User: What is the target, and where does the binder sit on it?

Target: MAGVIKGVLREELNNSIRMKKAYERELKKLPPGNISIKKIRGHYYSYRVQREGKRVRFFYIGKTSKKAWEKHSEAKEVRAKYKKLLSQVKKQIRFLKGALRGKEAI

Starting binder: MSLEEEFDELIKELKELKDKTDDEAIKDALEILIQILKRYKKRGFPKKANKRIIKKVKAFIKIFKEENKKLS

The predicted pose of the binder on its target:
């Protein structure tokens, strides 16, 4: 039984690493996350986002289009999805590596 | 049967098997599988990944029960 659990753990670790790489690739396809587009009274305004300690500041770039806002909004949702998945799979990898380390001592 | 229900049923079965054995190495292996299933249940991975781990754990349980019959 110990050999069977070790095999399961190794296979799931390999699958998790493949998933991590896939999520990283999807994130690389997205536009940079340091641009924010805001819709105000039917007009669309672009800002650069800068983190300053615990505060986030917005620096006005200029007026933009509805189409740019829609594309940016879609990318923001996809980024949030893959960032969450990436975070979860990294935790899974850490758990599986820890579990395998315990089994390899036998 | 939903994926959530399949996870819950497998976790319940693994806990029952863990309670019936007095072998510490076997208890540890069963606990590891329980923790794997709990993590898959809550982490929002794609359905394909969830179905794959469910199939793997079901296969493990089948093998485990066959070995327990020989030992009991």
């Amino acid at each position: 039984m110990a050999g069977v659990i070790k095999g399961v753990l190794r296979e799931e670790l390999n699958n998790s690493i493949r998933m991590k790489k896939a999520y990283e690739r999807e994130l690389k396809k997205l536009p940079p996350g340091n641009i924010s587009i805001k819709k105000i009274r039917g007009h669309y305004y672009s800002y650069r986002v800068q983190r300053e300690g615990k505060r986030v500041r917005f620096f006005y770039i200029g007026k933009t289009s509805k189409k740019a806002w829609e594309k940016h909004s879609e990318a923001k949702e996809v980024r949030a999805k893959y960032k969450k998945l990436l975070s979860q799979v990294k935790k899974q990898i850490r758990f599986l590596k820890g579990a395998l380390r315990g089994k390899e001592a036998i | 049967m939903s994926l959530e229900e399949e996870f819950d049923e497998l976790i319940k079965e693994l806990k029952e098997l863990k309670d019936k054995t007095d072998d510490e190495a076997i208890k540890d292996a069963l606990e590891i599988l329980i923790q794997i299933l709990k993590r898959y249940k809550k982490r929002g991975f794609p359905k394909k990944a969830n179905k794959r781990i469910i199939k793997k754990v079901k296969a493990f349980i089948k093998i485990f029960k066959e070995e327990n019959k020989k030992l009991s």

Model: The target is a bacterial GIY-YIG domain-containing protein. Its site is mostly helical, mixing hydrophobic residues such as Ile5, Met19 and Phe95 with polar ones such as Glu12, Arg18 and Gln92. The 72-residue minibinder meets it with helices 2 and 3 and the loop between them. Every structure and outcome here is computed, not measured. Each mutant is made from the template, the best design so far, and its mutations carry forward only if it does better.

User: Do Phe45 to Leu, Arg52 to Met and Glu67 to Asp in the binder leave the target bound more firmly?

Model: No, far less firmly, by prediction. In the template, loop residue Phe45 rests against the target's Met19, Gln88 and Val89, while Arg52 and Glu67 on helix 3 touch its Asn15 and Met1. The mutant cannot be placed reliably, so the cause is unclear.

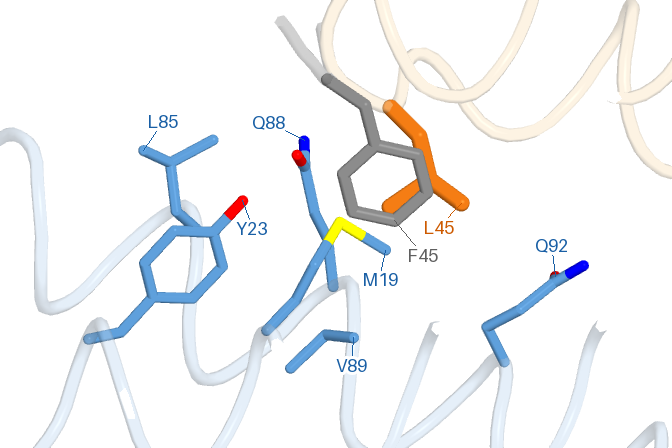
Phe45 to Leu, with the old side chain gray, the new one orange, and target residues including Met19, Gln88 and Val89 blue. Dashes in these pictures mark polar contacts in a single prediction; the text follows the consensus of the predictions, so the two can differ.

User: True or false: a mutant with Ala29 to Lys, Arg43 to Gln and Phe45 to Tyr would outperform the template.

Model: False, it is predicted to underperform badly. On helix 2, Lys29 still touches target Ile5, but Gln43 lacks arginine's hydrogen bonds to target Gln88 and Gln92. Tyr45 trades the target's Gln88 and Val89 for Tyr23 and Leu85, perhaps to accommodate its hydroxyl.

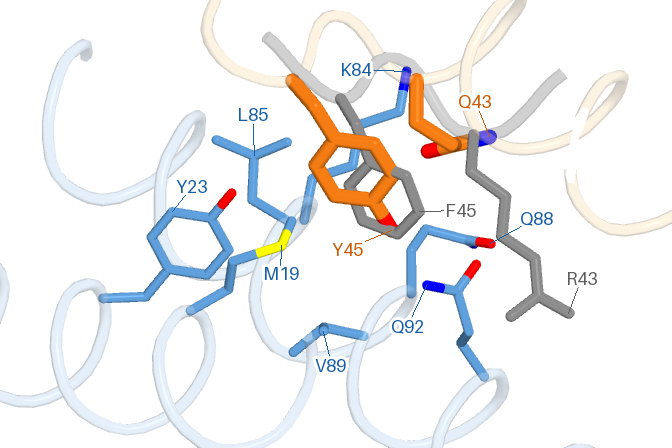
Phe45 to Tyr and Arg43 to Gln, near target Met19, Tyr23 and Gln88.

User: True or false: Arg39 to Leu with Ile53 to Gly strengthens binding.

Model: False; predicted binding gets much weaker. Arg39 lies against target Phe95 and Ile53 against target Glu12 in the template, but the mutant has no dependable placement. Glycine may both remove packing and loosen helix 3.

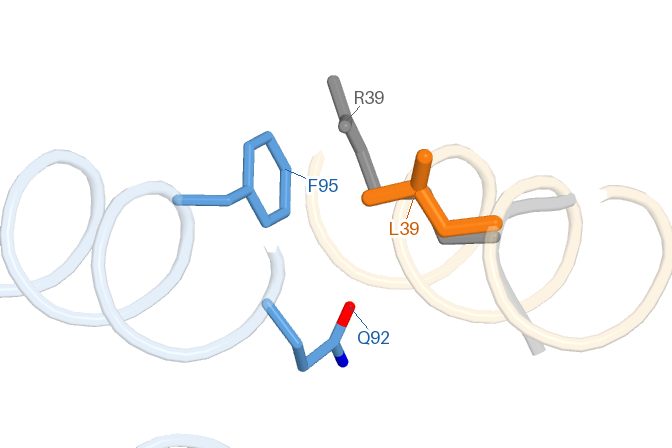
Arg39 to Leu, beside target Gln92 and Phe95.

User: After Ala49 to Asn, Lys56 to Trp and Phe60 to Tyr, does binding go down?

Model: No, predicted binding stays about level. Along helix 3, Asn49 still touches target Met19, Trp56 keeps lysine's packing but loses its salt bridge to target Glu11, and Tyr60 adds a hydrogen bond to the backbone of target Met1. Gain and loss may cancel.

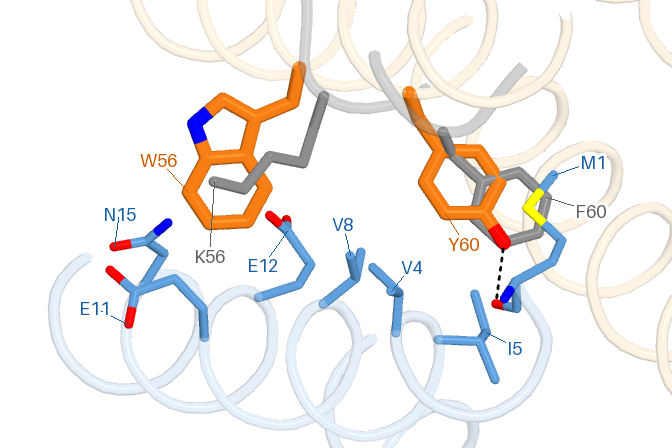
Phe60 to Tyr and Lys56 to Trp, near target Met1, Val8 and Glu11.

User: Would Arg39 to Trp with Tyr40 to Thr be a step backward?

Model: Yes, modelled binding worsens sharply. Thr40 preserves the hydrogen bond to target Glu12, but Trp39 contacts target Gln92 instead of Phe95. The binder's Gln35 and Ile36 also lose Phe95, suggesting that helix 2 sits less well.

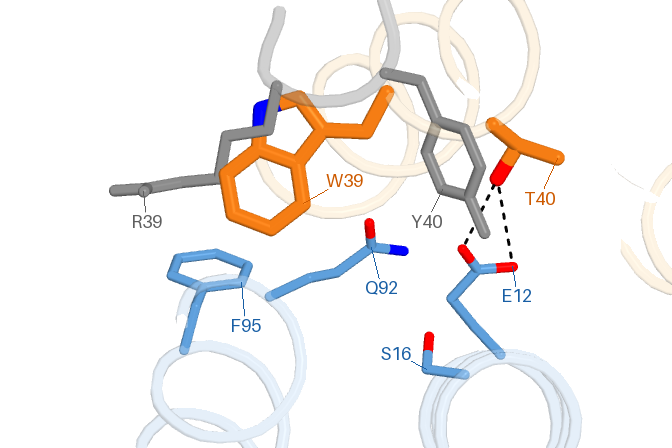
Arg39 to Trp and Tyr40 to Thr, near target Glu12, Gln92 and Phe95.

User: Do Gly44 to Asn and Arg52 to Tyr give a firmer hold?

Model: No, a far weaker one is predicted, with no trustworthy arrangement of the complex. Gly44 only grazes target Leu85, while Arg52 touches target Asn15. The loop may need glycine's flexibility, or tyrosine may fit poorly.

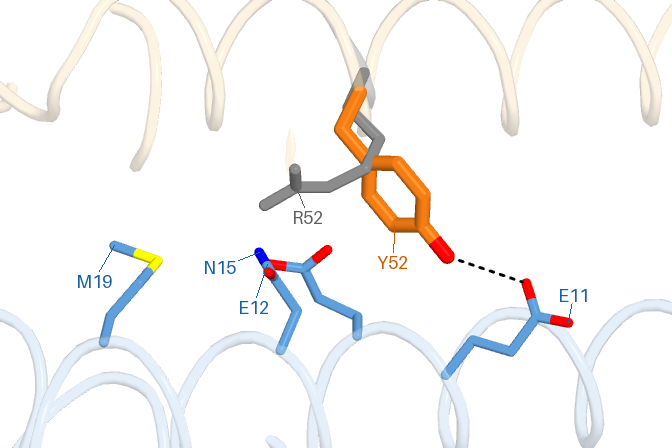
Arg52 to Tyr, beside target Glu12 and Asn15.

User: True or false: Ile36 to Thr, Arg43 to Tyr and Phe64 to Tyr together would beat the template.

Model: False, the prediction is roughly a tie. Thr36 touches target Leu9 instead of Phe95 and Leu96, and Tyr64 stays on target Met1. Tyr43 rests on target Gln88 without arginine's hydrogen bonds, which suggests those bonds are dispensable.

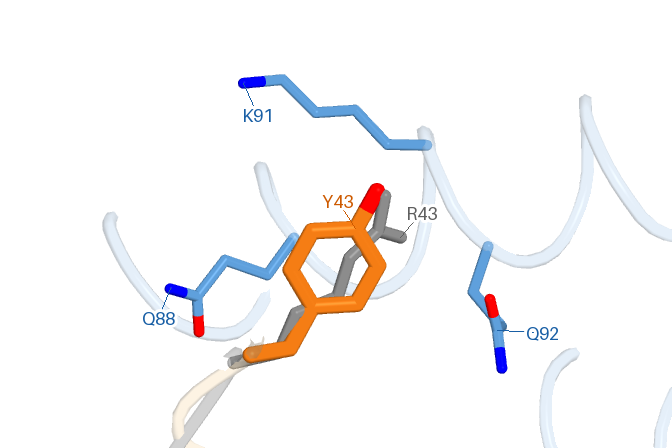
Arg43 to Tyr, beside target Gln88, Lys91 and Gln92.

User: True or false: Tyr40 to Phe, Arg52 to Asp and Ile53 to Asn strengthen binding.

Model: False; computed binding is far weaker, and the new contacts are uncertain. Phe40 lacks the hydroxyl that bonds to target Glu12, Asp52 brings negative charge near that glutamate, and Asn53 replaces a hydrophobic residue touching it. Any of these could hurt.

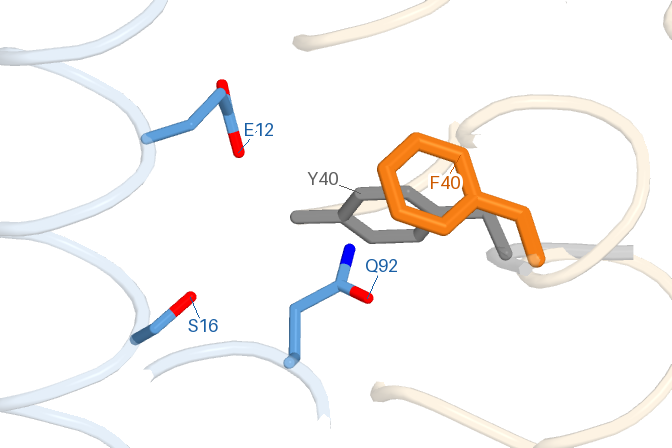
Tyr40 to Phe near target Glu12, Ser16 and Gln92, with the mutant laid onto the template's pose.

User: With Tyr40 to Trp, Arg43 to His and Pro46 to Ile, does binding drop?

Model: Yes, it is predicted to drop steeply, leaving no clear docking position. Tryptophan may not reproduce Tyr40's bond to target Glu12, and histidine has less reach toward target Gln88 and Gln92. Pro46 only brushes the target but may shape the loop.

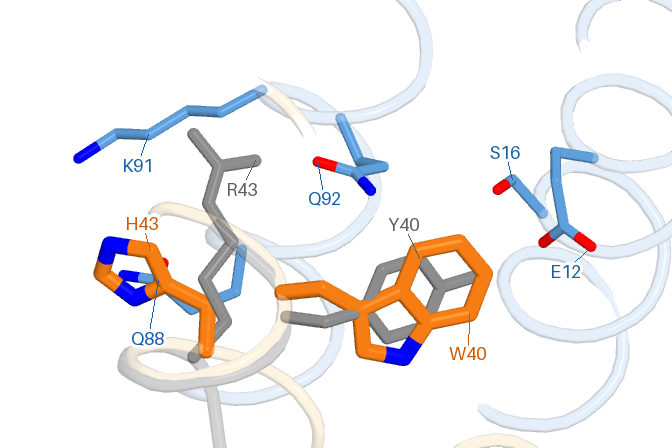
Tyr40 to Trp and Arg43 to His near target Glu12, Gln88 and Gln92, with the mutant laid onto the template's pose.

User: Would Ile36 to Ala, Pro46 to Arg and Phe60 to Tyr set the binder back?

Model: Yes, expected binding worsens greatly, and the complex is unresolved. Tyr60 appears earlier in a tie, so suspicion falls more on losing the loop's proline or Ile36's packing against target Phe95 and Leu96.

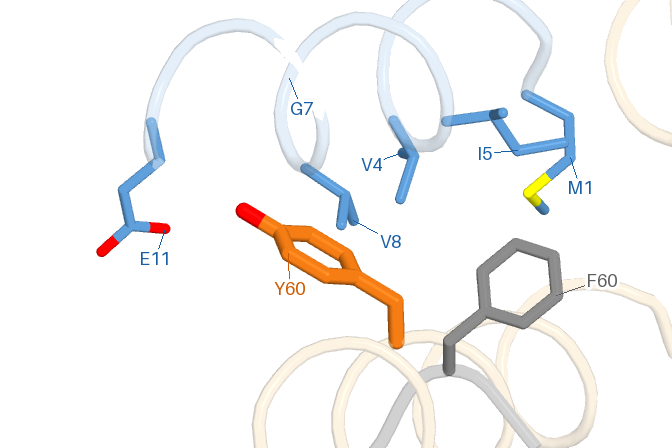
Phe60 to Tyr, beside target Met1, Val4 and Ile5.

User: Is the target held more firmly after Pro46 to Gly and Ile53 to Met?

Model: No, much less firmly in the prediction. Ile53 normally touches target Glu12, and where methionine would sit is uncertain. All three mutants lacking Pro46 fare badly, hinting that loop rigidity matters, though each carries other mutations.

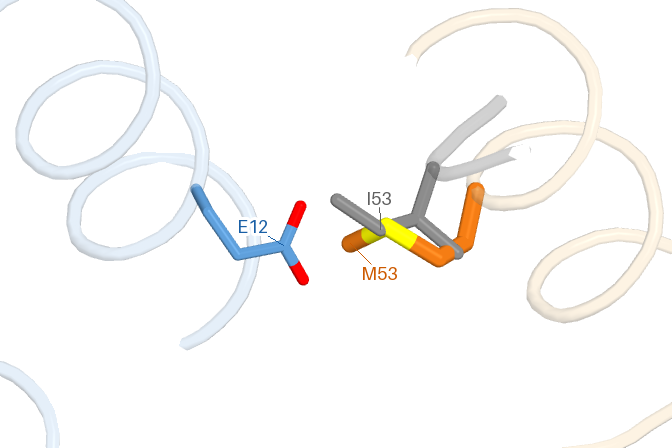
Ile53 to Met, beside target Glu12.

User: True or false: the mutant with Arg43 to Ala and Glu67 to Tyr would outperform the template.

Model: True, it is predicted to outperform it and becomes the template. Ala43 gives up the hydrogen bonds to target Gln88 and Gln92 but still touches Gln88, and Tyr67 keeps the contact with target Met1. Alanine favors helices and removes a positive charge near target Lys91, while an aromatic ring suits methionine. Either could explain the gain.

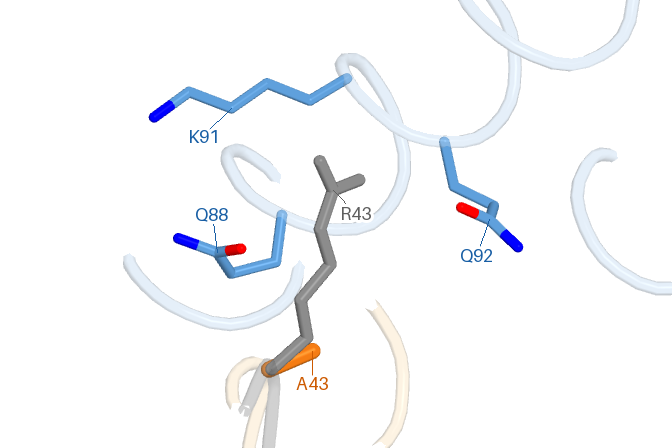
Arg43 to Ala, beside target Gln88, Lys91 and Gln92.

User: True or false: Ile26 to Val, Gln35 to Ile and Ala49 to Glu strengthen binding.

Model: True, predicted binding improves, and all three join the template. Glu49 keeps the contact with target Met19 and adds a salt bridge to target Arg18. Ile35 offers target Phe95 a more hydrophobic partner, while position 26 has no steady contact before or after. The binder's Arg39 also moves from Phe95 to target Lys91 and Gln92. No single change can claim the credit.

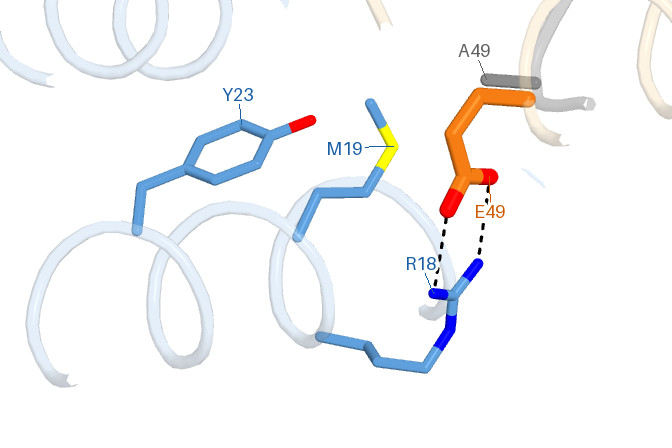
Ala49 to Glu, beside target Arg18, Met19 and Tyr23.

User: After Arg39 to Tyr and Tyr40 to Arg, does binding go down?

Model: Yes, computed binding goes down. Tyr39 hydrogen-bonds to target Gln88 instead of Gln92, and Arg40 forms a salt bridge with target Glu12 and a hydrogen bond to Gln92. These may not repay the loss of Tyr40's ring against Glu12.

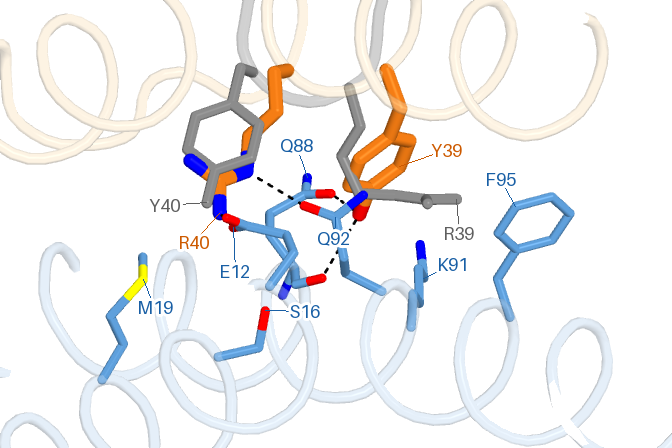
Arg39 to Tyr and Tyr40 to Arg, near target Glu12, Gln88 and Gln92.

User: Would Ile36 to Leu with Phe64 to Val be a step backward?

Model: No, the prediction is more like standing still. Leu36 meets target Gln92 instead of Phe95 and Leu96, and the smaller Val64 hardly reaches target Met1. The binder's Tyr40 picks up Gln92 as Arg39 releases it, which may help compensate.

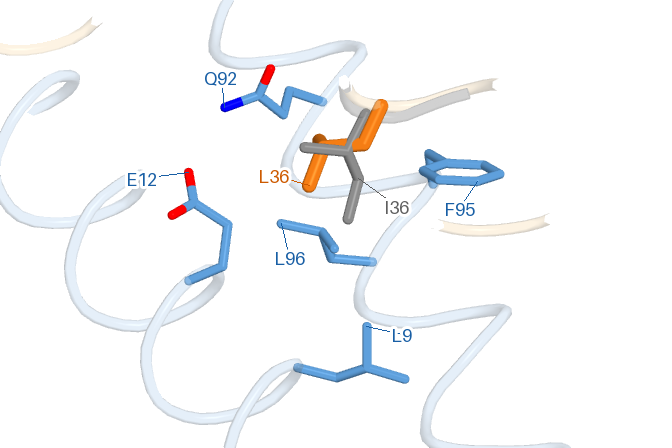
Ile36 to Leu, near target Gln92, Phe95 and Leu96.

User: Do Asp28 to Gln and Tyr40 to Arg leave the target bound more firmly?

Model: No, less firmly, as modelled. Position 28 on helix 2 only skims the target either way. Arg40 again swaps tyrosine's hydrogen bond and packing for a salt bridge with target Glu12. Both Arg40 mutants lose ground, suggesting that charge pairing cannot replace tyrosine's fit.

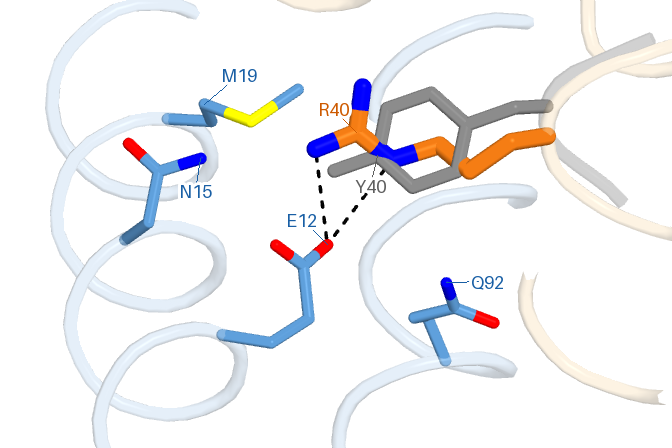
Tyr40 to Arg, near target Glu12, Asn15 and Gln92.

User: True or false: Ala25 to Glu with Ile32 to Asp would beat the template.

Model: False, the two are expected to be about even. On helix 2, Glu25 gains a salt bridge to target Lys6. Asp32 gains one to target Lys103, keeping Leu9 and Phe95 but losing Ala99. The cost of placing charge against hydrophobic residues may offset the bridges.

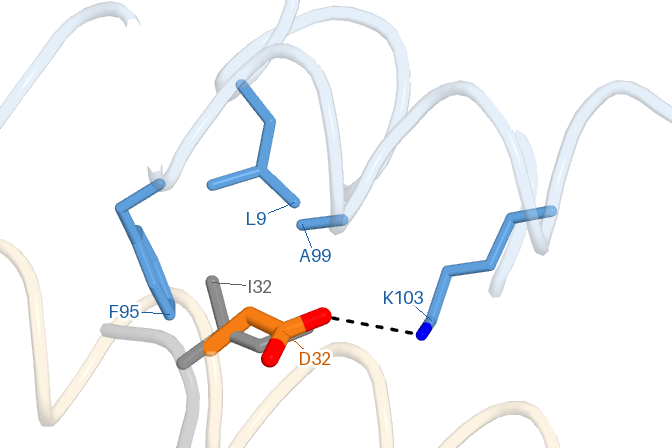
Ile32 to Asp, near target Leu9, Phe95, Ala99 and Lys103.

User: True or false: Ala29 to Gly, Ile36 to Leu and Arg52 to Lys strengthen binding.

Model: False; predicted binding is essentially unchanged. Gly29 nearly loses target Ile5, Leu36 shifts to target Glu12 and Gln92, and Lys52 hydrogen-bonds to target Asn15 without arginine's salt bridge to Glu12. New packing by the binder's Val26 and Leu30 may balance the losses.

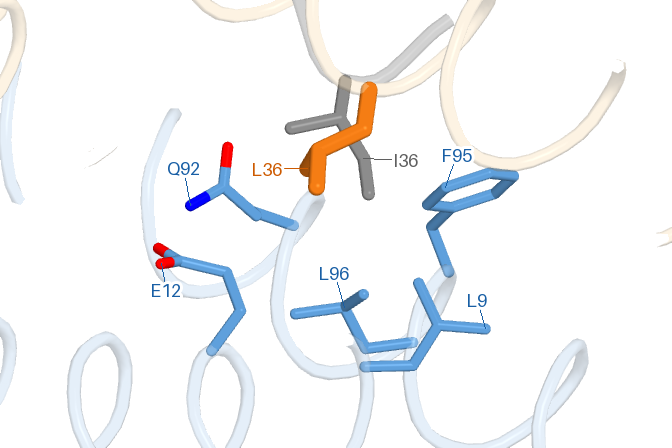
Ile36 to Leu, near target Glu12, Gln92 and Phe95.

User: After Ile36 to Ala, Phe45 to Ser and Phe60 to Leu, does binding fall?

Model: Yes, modelled binding falls a long way, and the binder shifts position. The smaller side chains give up packing at three target patches, around Phe95, Met19 and Val4 respectively. That combined loss is the likely cause.

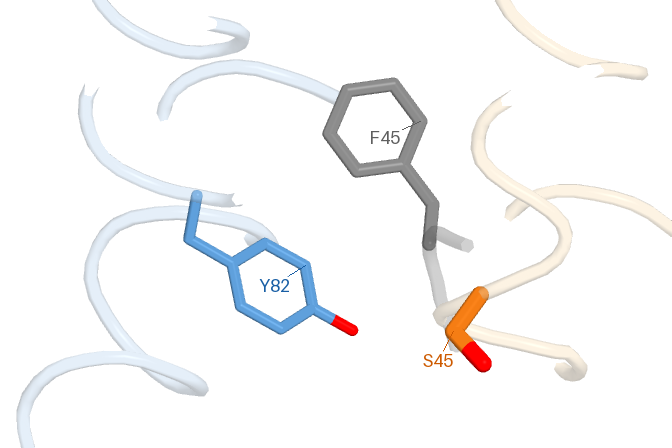
Phe45 to Ser near target Tyr82, with the template laid onto the mutant's pose.

User: Which design comes out best?

Model: The one carrying Ile26 to Val, Gln35 to Ile, Arg43 to Ala, Ala49 to Glu and Glu67 to Tyr. It is predicted to bind far better than the start, with a confidently modelled interface.

Final binder: MSLEEEFDELIKELKELKDKTDDEAVKDALEILIIILKRYKKAGFPKKENKRIIKKVKAFIKIFKEYNKKLS

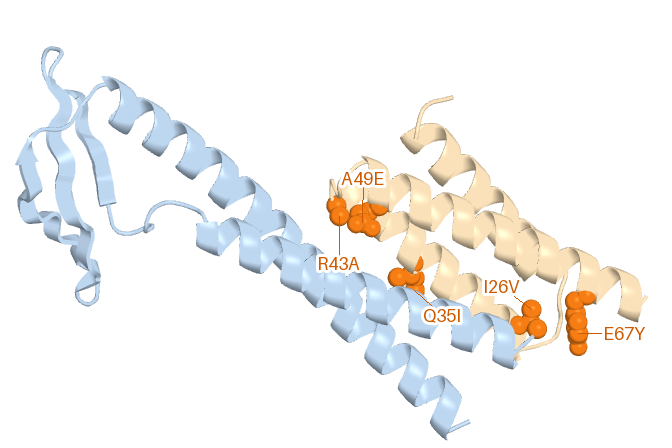
The whole final complex, with the target pale blue, the binder pale orange and side chains that differ from the start as orange spheres.

User: What does this target want from a binder?

Model: The predictions favor hydrophobic cover over three patches. Binder Ile32, Ile35 and Ile36 surround target Phe95, binder Phe45 lies among target Met19, Tyr23, Leu85 and Val89, and aromatic rings at binder positions 60, 64 and 67 gather around target Met1. They also favor Tyr40 and a positive residue at 52 near target Glu12 and Asn15, Arg39 toward target Gln92, Glu49 facing target Arg18, and a small alanine at 43. Binder positions 36, 56 and 64 appear to allow some variation.

The predictions argue against replacing the binder's Tyr40 or Ile53, altering its Gly44, Phe45 and Pro46 loop, or shrinking several hydrophobic residues at once. An added salt bridge is no guarantee of a gain. Since every mutant combines mutations, each of these preferences remains an inference.